Side-chain swaps in a nanobody modelled against a Rozella allomycis Vac14 domain protein

The nanobody covered a mostly helical surface that took in the target's N-terminus and mixed exposed aromatic side chains with glutamines, lysines and glutamates. The target was the vacuole morphology and inheritance protein 14 domain-containing protein of Rozella allomycis, possibly a single domain of it. All structures and outcomes here were computed, and none was tested experimentally.

Target sequence: MASEQQVLFKNLSDKLYEKRKIAAIEVERSVKDMWQNRDIAKIKQTIEYLSQEFAFSVFPNSRNGGLIGLAAVAIAMGEVIS

Starting nanobody: QVKLQESGGGLVQPGESLTLSCAVSVRIFGFVTLGWYRQAPGKQREMVASINIYGDIDYLDSVKGRFTVSRDNTKNTVKLQMNSLKPEDTAIYYCNADRLRGGEDYDYWGQGTQVTVSS

This is the structural model for those sequences.
Amino acid sequence: MASEQQVLFKNLSDKLYEKRKIAAIEVERSVKDMWQNRDIAKIKQTIEYLSQEFAFSVFPNSRNGGLIGLAAVAIAMGEVIS
Amino acid sequence: QVKLQESGGGLVQPGESLTLSCAVSVRIFGFVTLGWYRQAPGKQREMVASINIYGDIDYLDSVKGRFTVSRDNTKNTVKLQMNSLKPEDTAIYYCNADRLRGGEDYDYWGQGTQVTVSS
């Protein structure tokens, strides 16, 4: 059965912009929750996964999803730090 | 091609322990979910333990506290430590891995390893 994380990451690479946008918002929320819970290791894992399996993928939709996802992480971290 | 190979099954008595191991033919880091399912005769396959990319672990309620799942990204293995085994744990145990690649879901299964706990 597909996990919530599996659906989230799949939608980051979806051909439909609206699905990518919703997924990015969920990544942002998830990172803020991880910070609130002091789960720094999970934040690092999220960055590594999006980098290795998305942003540096040979598949264009995956690269796009990785960049969108990493931007969402950066936005989340900018908001919680400031 | 991605191949999953289970090992470590066998026949044991109640209360004994077994360690199942799953060797994965590729790097396991990129998998969204890694884990173990089991299927007893006449029953549906059920999730026993799973690990997501964050390291969060989910267990079947009946095995919590007795089973421990882990992964080793260096050796590309997933292990299931099964302690305090009971007759109701008798089943074929399958290694399972899910990967997103190119926006598509890929679901991989091993051939299974039999675990039998005598009654």

Numbering runs sequentially along each chain, without an antibody scheme. In the starting model, CDR1 lay against target Q6, E48, Y49 and Q52, CDR2 reached target F9, M34 and K42, and CDR3 formed salt bridges with target K10 and E53. Each mutant was built from and compared with the baseline, the best design up to that point.

Y54→F in CDR2 with D105→T in CDR3 was predicted to impair binding severely. Y54 had packed against target Q5, M34, K42 and T46, while D105 had hydrogen-bonded to target Q6 and paired with target K10. The mutant lost a hydroxyl and a charge together and had no reliable pose, so their effects could not be separated.

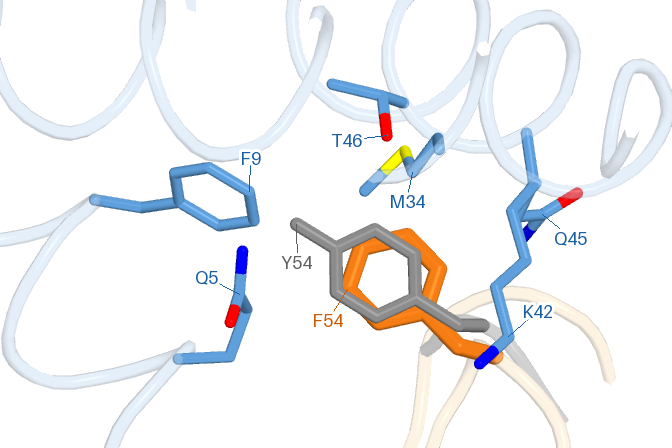
Y54→F near target Q5, M34, K42 and T46, with the old side chain gray, the new one orange and target residues blue. The close-ups each come from a single predicted structure, whose polar contacts are dashed; the text goes by what most predictions agree on, which may be fewer bonds.

With V32→H in CDR1 and R101→I in CDR3, predicted binding was greatly reduced. V32 had rested on target Q6, and R101 on target F59. The model could not place this mutant with confidence. A larger, polar histidine may have crowded the first site, or a short, branched isoleucine may have suited the second poorly.

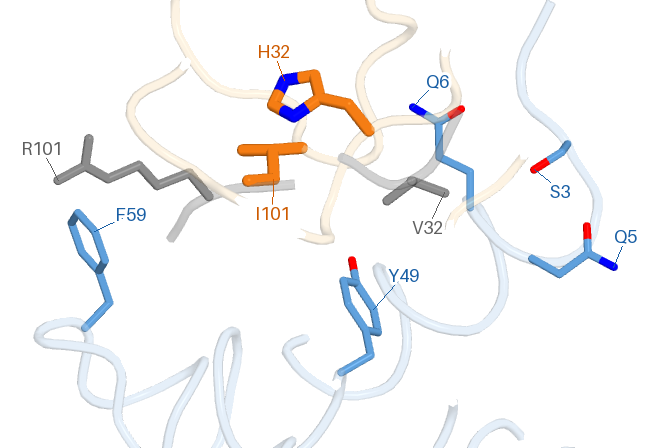
V32→H and R101→I, laid onto the baseline pose, with target Q6 and F59.

The pair I53→M in CDR2 and D98→N in CDR3 was predicted to improve binding. M53 kept the backbone hydrogen bond to target Q45 and the packing on target Y49, and its flexible side chain lay against Q45 instead of target F9. D98 had only grazed target Q6, whereas neutral N98 packed on target M1. Nanobody T33 also gained a hydrogen bond to target Q6. Either swap could have produced the gain, and both entered the baseline.

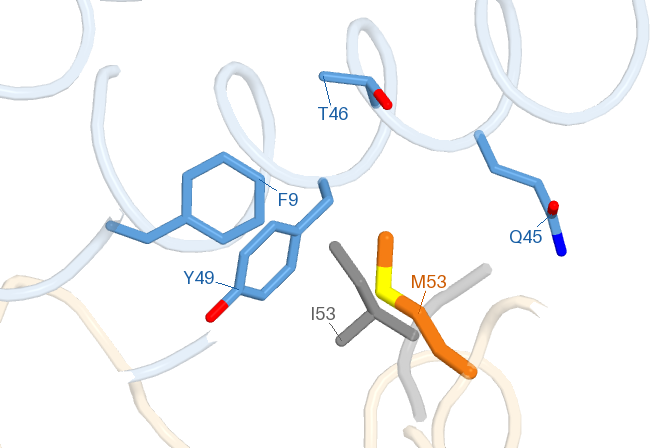
I53→M among target F9, Q45, T46 and Y49.

G103→S and D105→T, both in CDR3, gave a mutant expected to be a stronger binder. G103 had made only glancing contacts. S103 hydrogen-bonded to target K10 and S62 through its backbone and to S62 through its hydroxyl, although nanobody G102 lost its own bond to S62. T105 gave up the salt bridge to target K10, which thus appeared dispensable here and cast suspicion on Y54→F in the first mutant. Both swaps were carried forward.

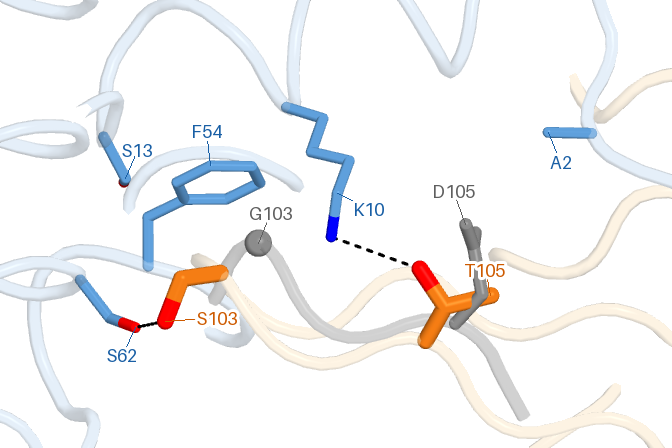
G103→S and D105→T with target K10, S13, F54 and S62.

Combining Y54→D in CDR2 with E104→M in CDR3 was expected to hurt badly. In this baseline Y54 hydrogen-bonded to target T46 and packed on target Q5, M34 and K42, and E104 lay against target F59. No dependable pose emerged. Aspartate probably could not replace the ring's reach and packing, despite the nearby lysine, though the methionine may also have contributed.

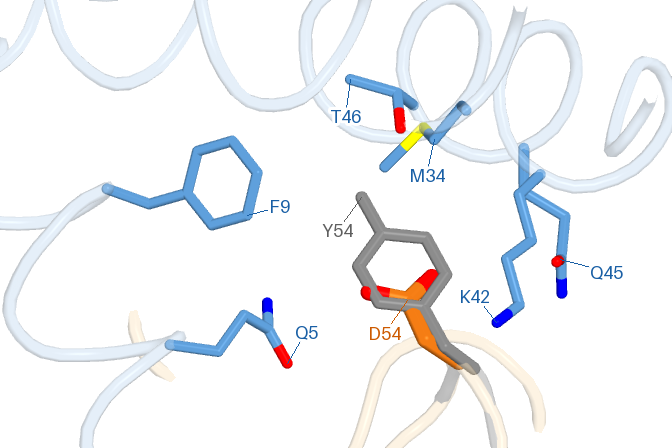
Y54→D, laid onto the baseline pose, with target Q5, M34, K42 and T46.

For F31→M in CDR1 with M53→L in CDR2, predicted binding fell sharply. F31 had covered target E48, Y49, Q52 and E53, and M53 had packed on target Q45 and Y49. Both replacements were hydrophobic, yet the mutant had no well-defined pose, suggesting that shape mattered at one or both positions.

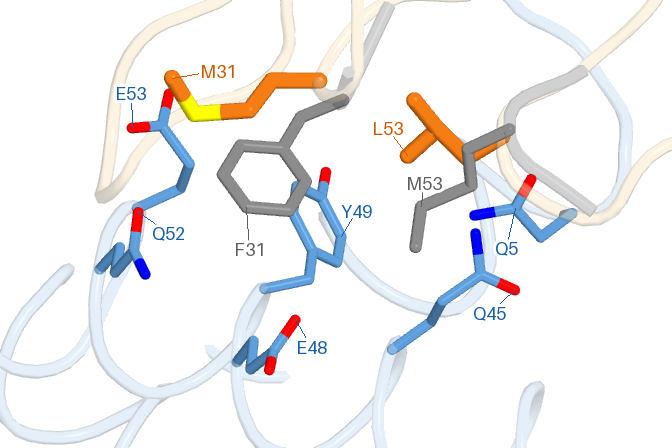
F31→M and M53→L, laid onto the baseline pose, with target Q45, E48, Y49, Q52 and E53.

The mutant carrying Y54→S in CDR2 and N96→H in CDR3 was expected to be a much weaker binder. N96 had scarcely reached target M1, so the broad contacts of Y54 seemed the likelier loss. Serine kept a hydroxyl but was probably too short to bring it to target T46. The pose was too uncertain to confirm this.

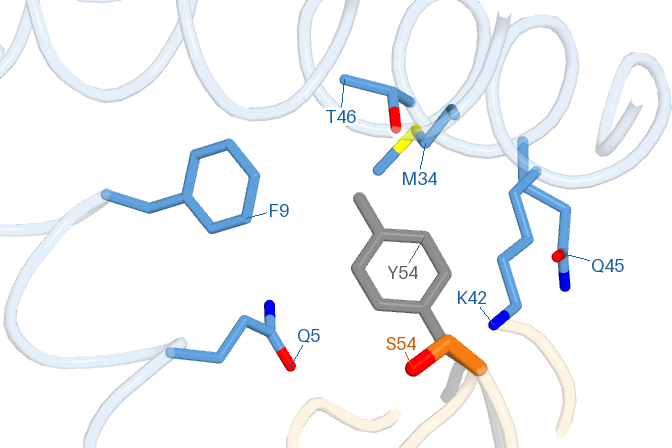
Y54→S, laid onto the baseline pose, with target Q5, M34, K42 and T46.

F31→I in CDR1 together with G102→N in CDR3 was predicted to impair binding greatly. G102 had formed a backbone-to-backbone hydrogen bond with target E53, and F31 had packed on the same helix. No convincing complex was modelled. Isoleucine lacked the flat ring, and asparagine added bulk where the two main chains met, so either could have been responsible.

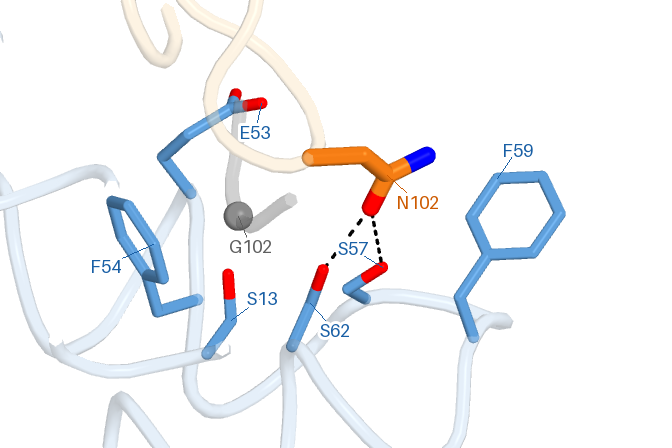
G102→N with target S13, E53, F54 and S62.

Within CDR3, N98→M and G102→L were expected to hurt considerably. N98 now bonded to target Q6 through both backbone and side chain, and methionine could not replace the amide's bond. The mutant lacked a trustworthy pose. As with asparagine, leucine at 102 may have obstructed the approach to target E53, but neither was tried alone.

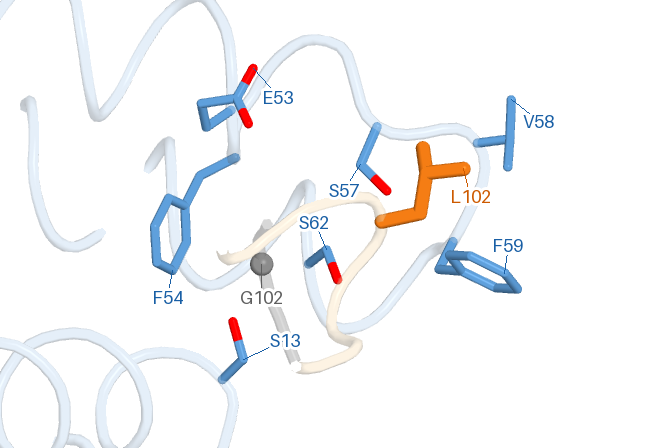
G102→L, laid onto the baseline pose, with target S13, E53, F54 and S62.

After D56→G in CDR2 and L100→F in CDR3, predicted binding was much reduced. L100 had packed on target Q6, F9, K10 and F54. F100 kept Q6, K10 and the backbone bond to target Y49 but lost both phenylalanines, and G56 lost a marginal contact with target K42. The ring may have fitted poorly, or glycine may have loosened CDR2; the contacts did not settle the cause.

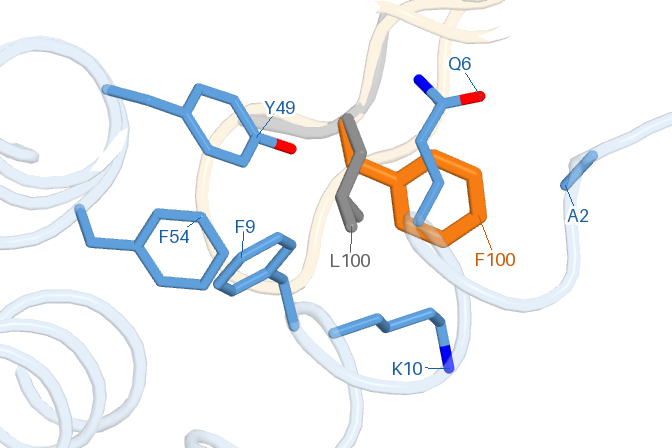
L100→F with target Q6, F9, K10, Y49 and F54.

N52→R in CDR2 paired with L100→Y in CDR3 was expected to make a far weaker binder. N52 had hydrogen-bonded to target Q5, and L100 had sat between the target's N-terminal helix and its Y49 and F54. Both swaps added bulk, and crowding may explain why no reliable pose was found.

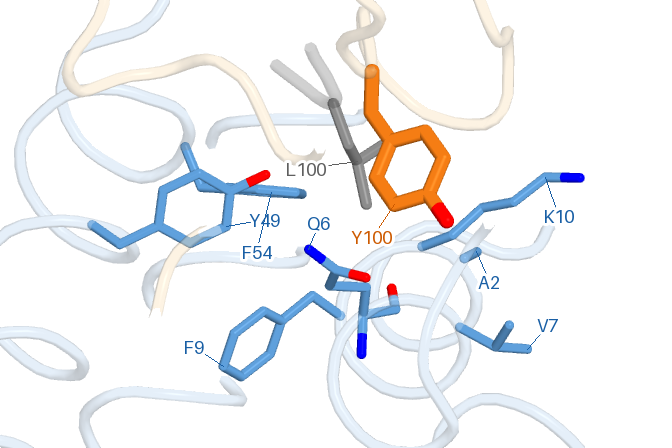
L100→Y with target Q6, F9, K10, Y49 and F54.

The CDR3 swaps N96→F and L100→S were predicted to impair binding substantially. The first put a large ring at a site of faint contact with target M1, and the second put a small polar group where leucine had met target F9 and F54. The binding mode became uncertain, possibly because position 100 needed a nonpolar side chain.

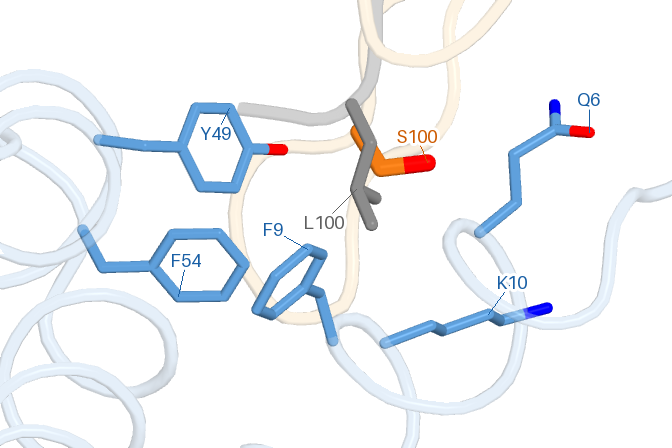
L100→S with target Q6, F9, K10, Y49 and F54.

With M53→I and Y54→F in CDR2, predicted binding dropped steeply. The restored isoleucine kept its backbone bond to target Q45 but no longer packed on it. F54 of the nanobody still lay against target Q5, M34 and K42 and added target F9, but could not hydrogen-bond to target T46. Both mutants with this phenylalanine fared poorly, which pointed to the hydroxyl, although undoing the methionine may have added to the loss.

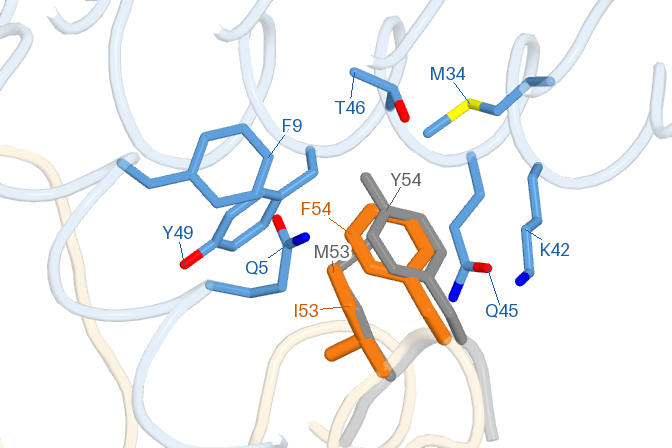
M53→I and Y54→F with target Q5, M34, K42, Q45, T46 and Y49.

I28→V in CDR1 and L100→V in CDR3 were expected to help. V28 brushed target E53, where isoleucine had made no lasting contact. V100 kept the packing on target Q6 and K10 and the backbone bond to target Y49 but lost target F9 and F54, so that loss alone was unlikely to explain the earlier F100 result. The contacts did not account for the gain, though a compact nonpolar residue may have seated the loop better. Both swaps joined the baseline.

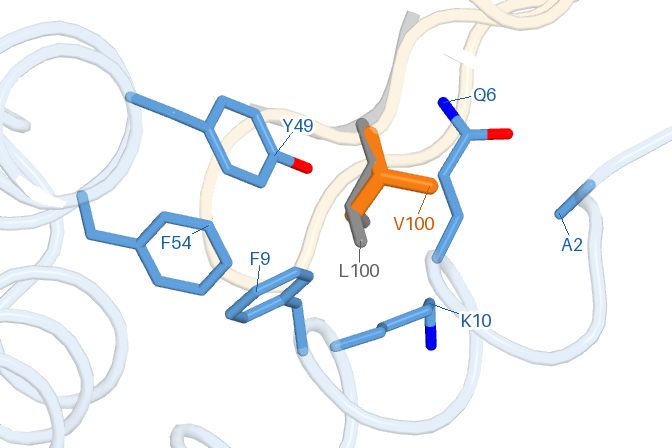
L100→V with target Q6, F9, K10, Y49 and F54.

The combination of T33→I in CDR1 and S103→E in CDR3 was predicted to impair binding heavily. I33 still packed on target S3 but lost the hydrogen bonds to target S3 and Q6. E103 traded the bonds to target S62 for one to the backbone of target K15, and brought its negative charge close to target D14, a likely repulsion. CDR1 also shifted: its F29 replaced F31 on target E48 and Y49, and its G30 lost a backbone bond to target Q45.

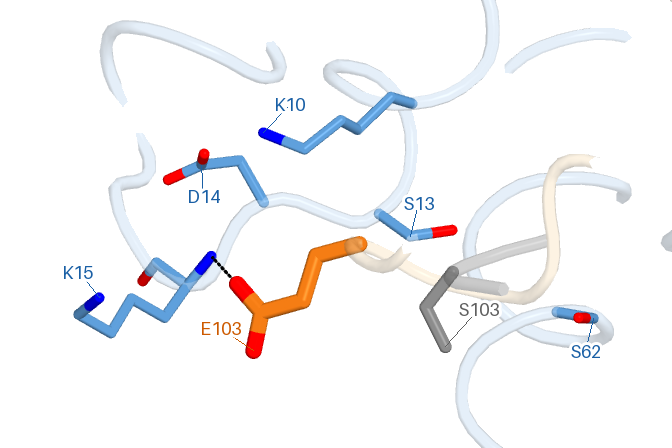
S103→E with target K10, S13, D14, K15 and S62.

F31→A in CDR1 with D107→Y in CDR3 gave a mutant expected to bind far more weakly. Alanine removed the ring that had covered target E48, Y49, Q52 and E53, and tyrosine displaced a carboxylate bonded to the backbone of target M1. The model found no secure pose, as with the other F31 replacements, each of which also came with a second swap.

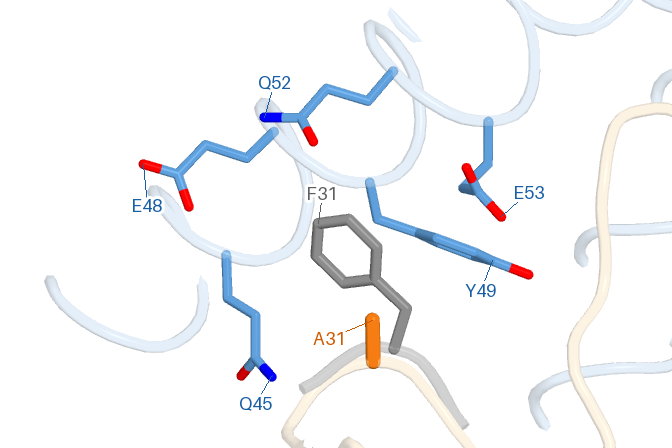
F31→A, laid onto the baseline pose, with target E48, Y49, Q52 and E53.

The best design overall carried I28→V, I53→M, D98→N, L100→V, G103→S and D105→T. Its predicted binding was greatly improved over the start, and its interface was modelled with confidence.

Final nanobody: QVKLQESGGGLVQPGESLTLSCAVSVRVFGFVTLGWYRQAPGKQREMVASINMYGDIDYLDSVKGRFTVSRDNTKNTVKLQMNSLKPEDTAIYYCNANRVRGSETYDYWGQGTQVTVSS

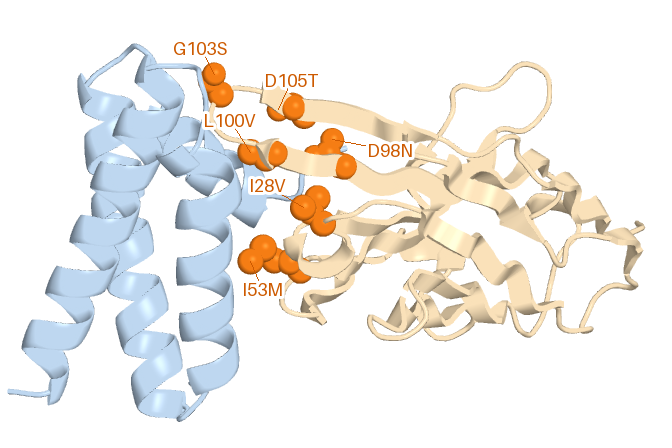
The whole final complex, with the target pale blue, the nanobody pale orange and side chains differing from the start as orange spheres.

Since swaps always came in pairs, the preferences at single positions remain inferences. Along the target helix spanning K42 to F54, the predictions favored an aromatic ring at nanobody position 31, a flexible methionine at 53, and a tyrosine at 54 that both packed on target M34 and K42 and bonded to target T46. In the same designs, nanobody R99 paired with target E53 and G102 met its backbone. The target's N-terminal stretch suited polar partners, namely nanobody T33, N96, N98 and D107, alongside a compact nonpolar residue at 100, while a small hydroxyl side chain at 103 suited target S62. The predictions argued against removing the ring at 31 or the tyrosine at 54, placing an aromatic or serine at 100, adding a side chain at 102, or bringing a negative charge near target D14.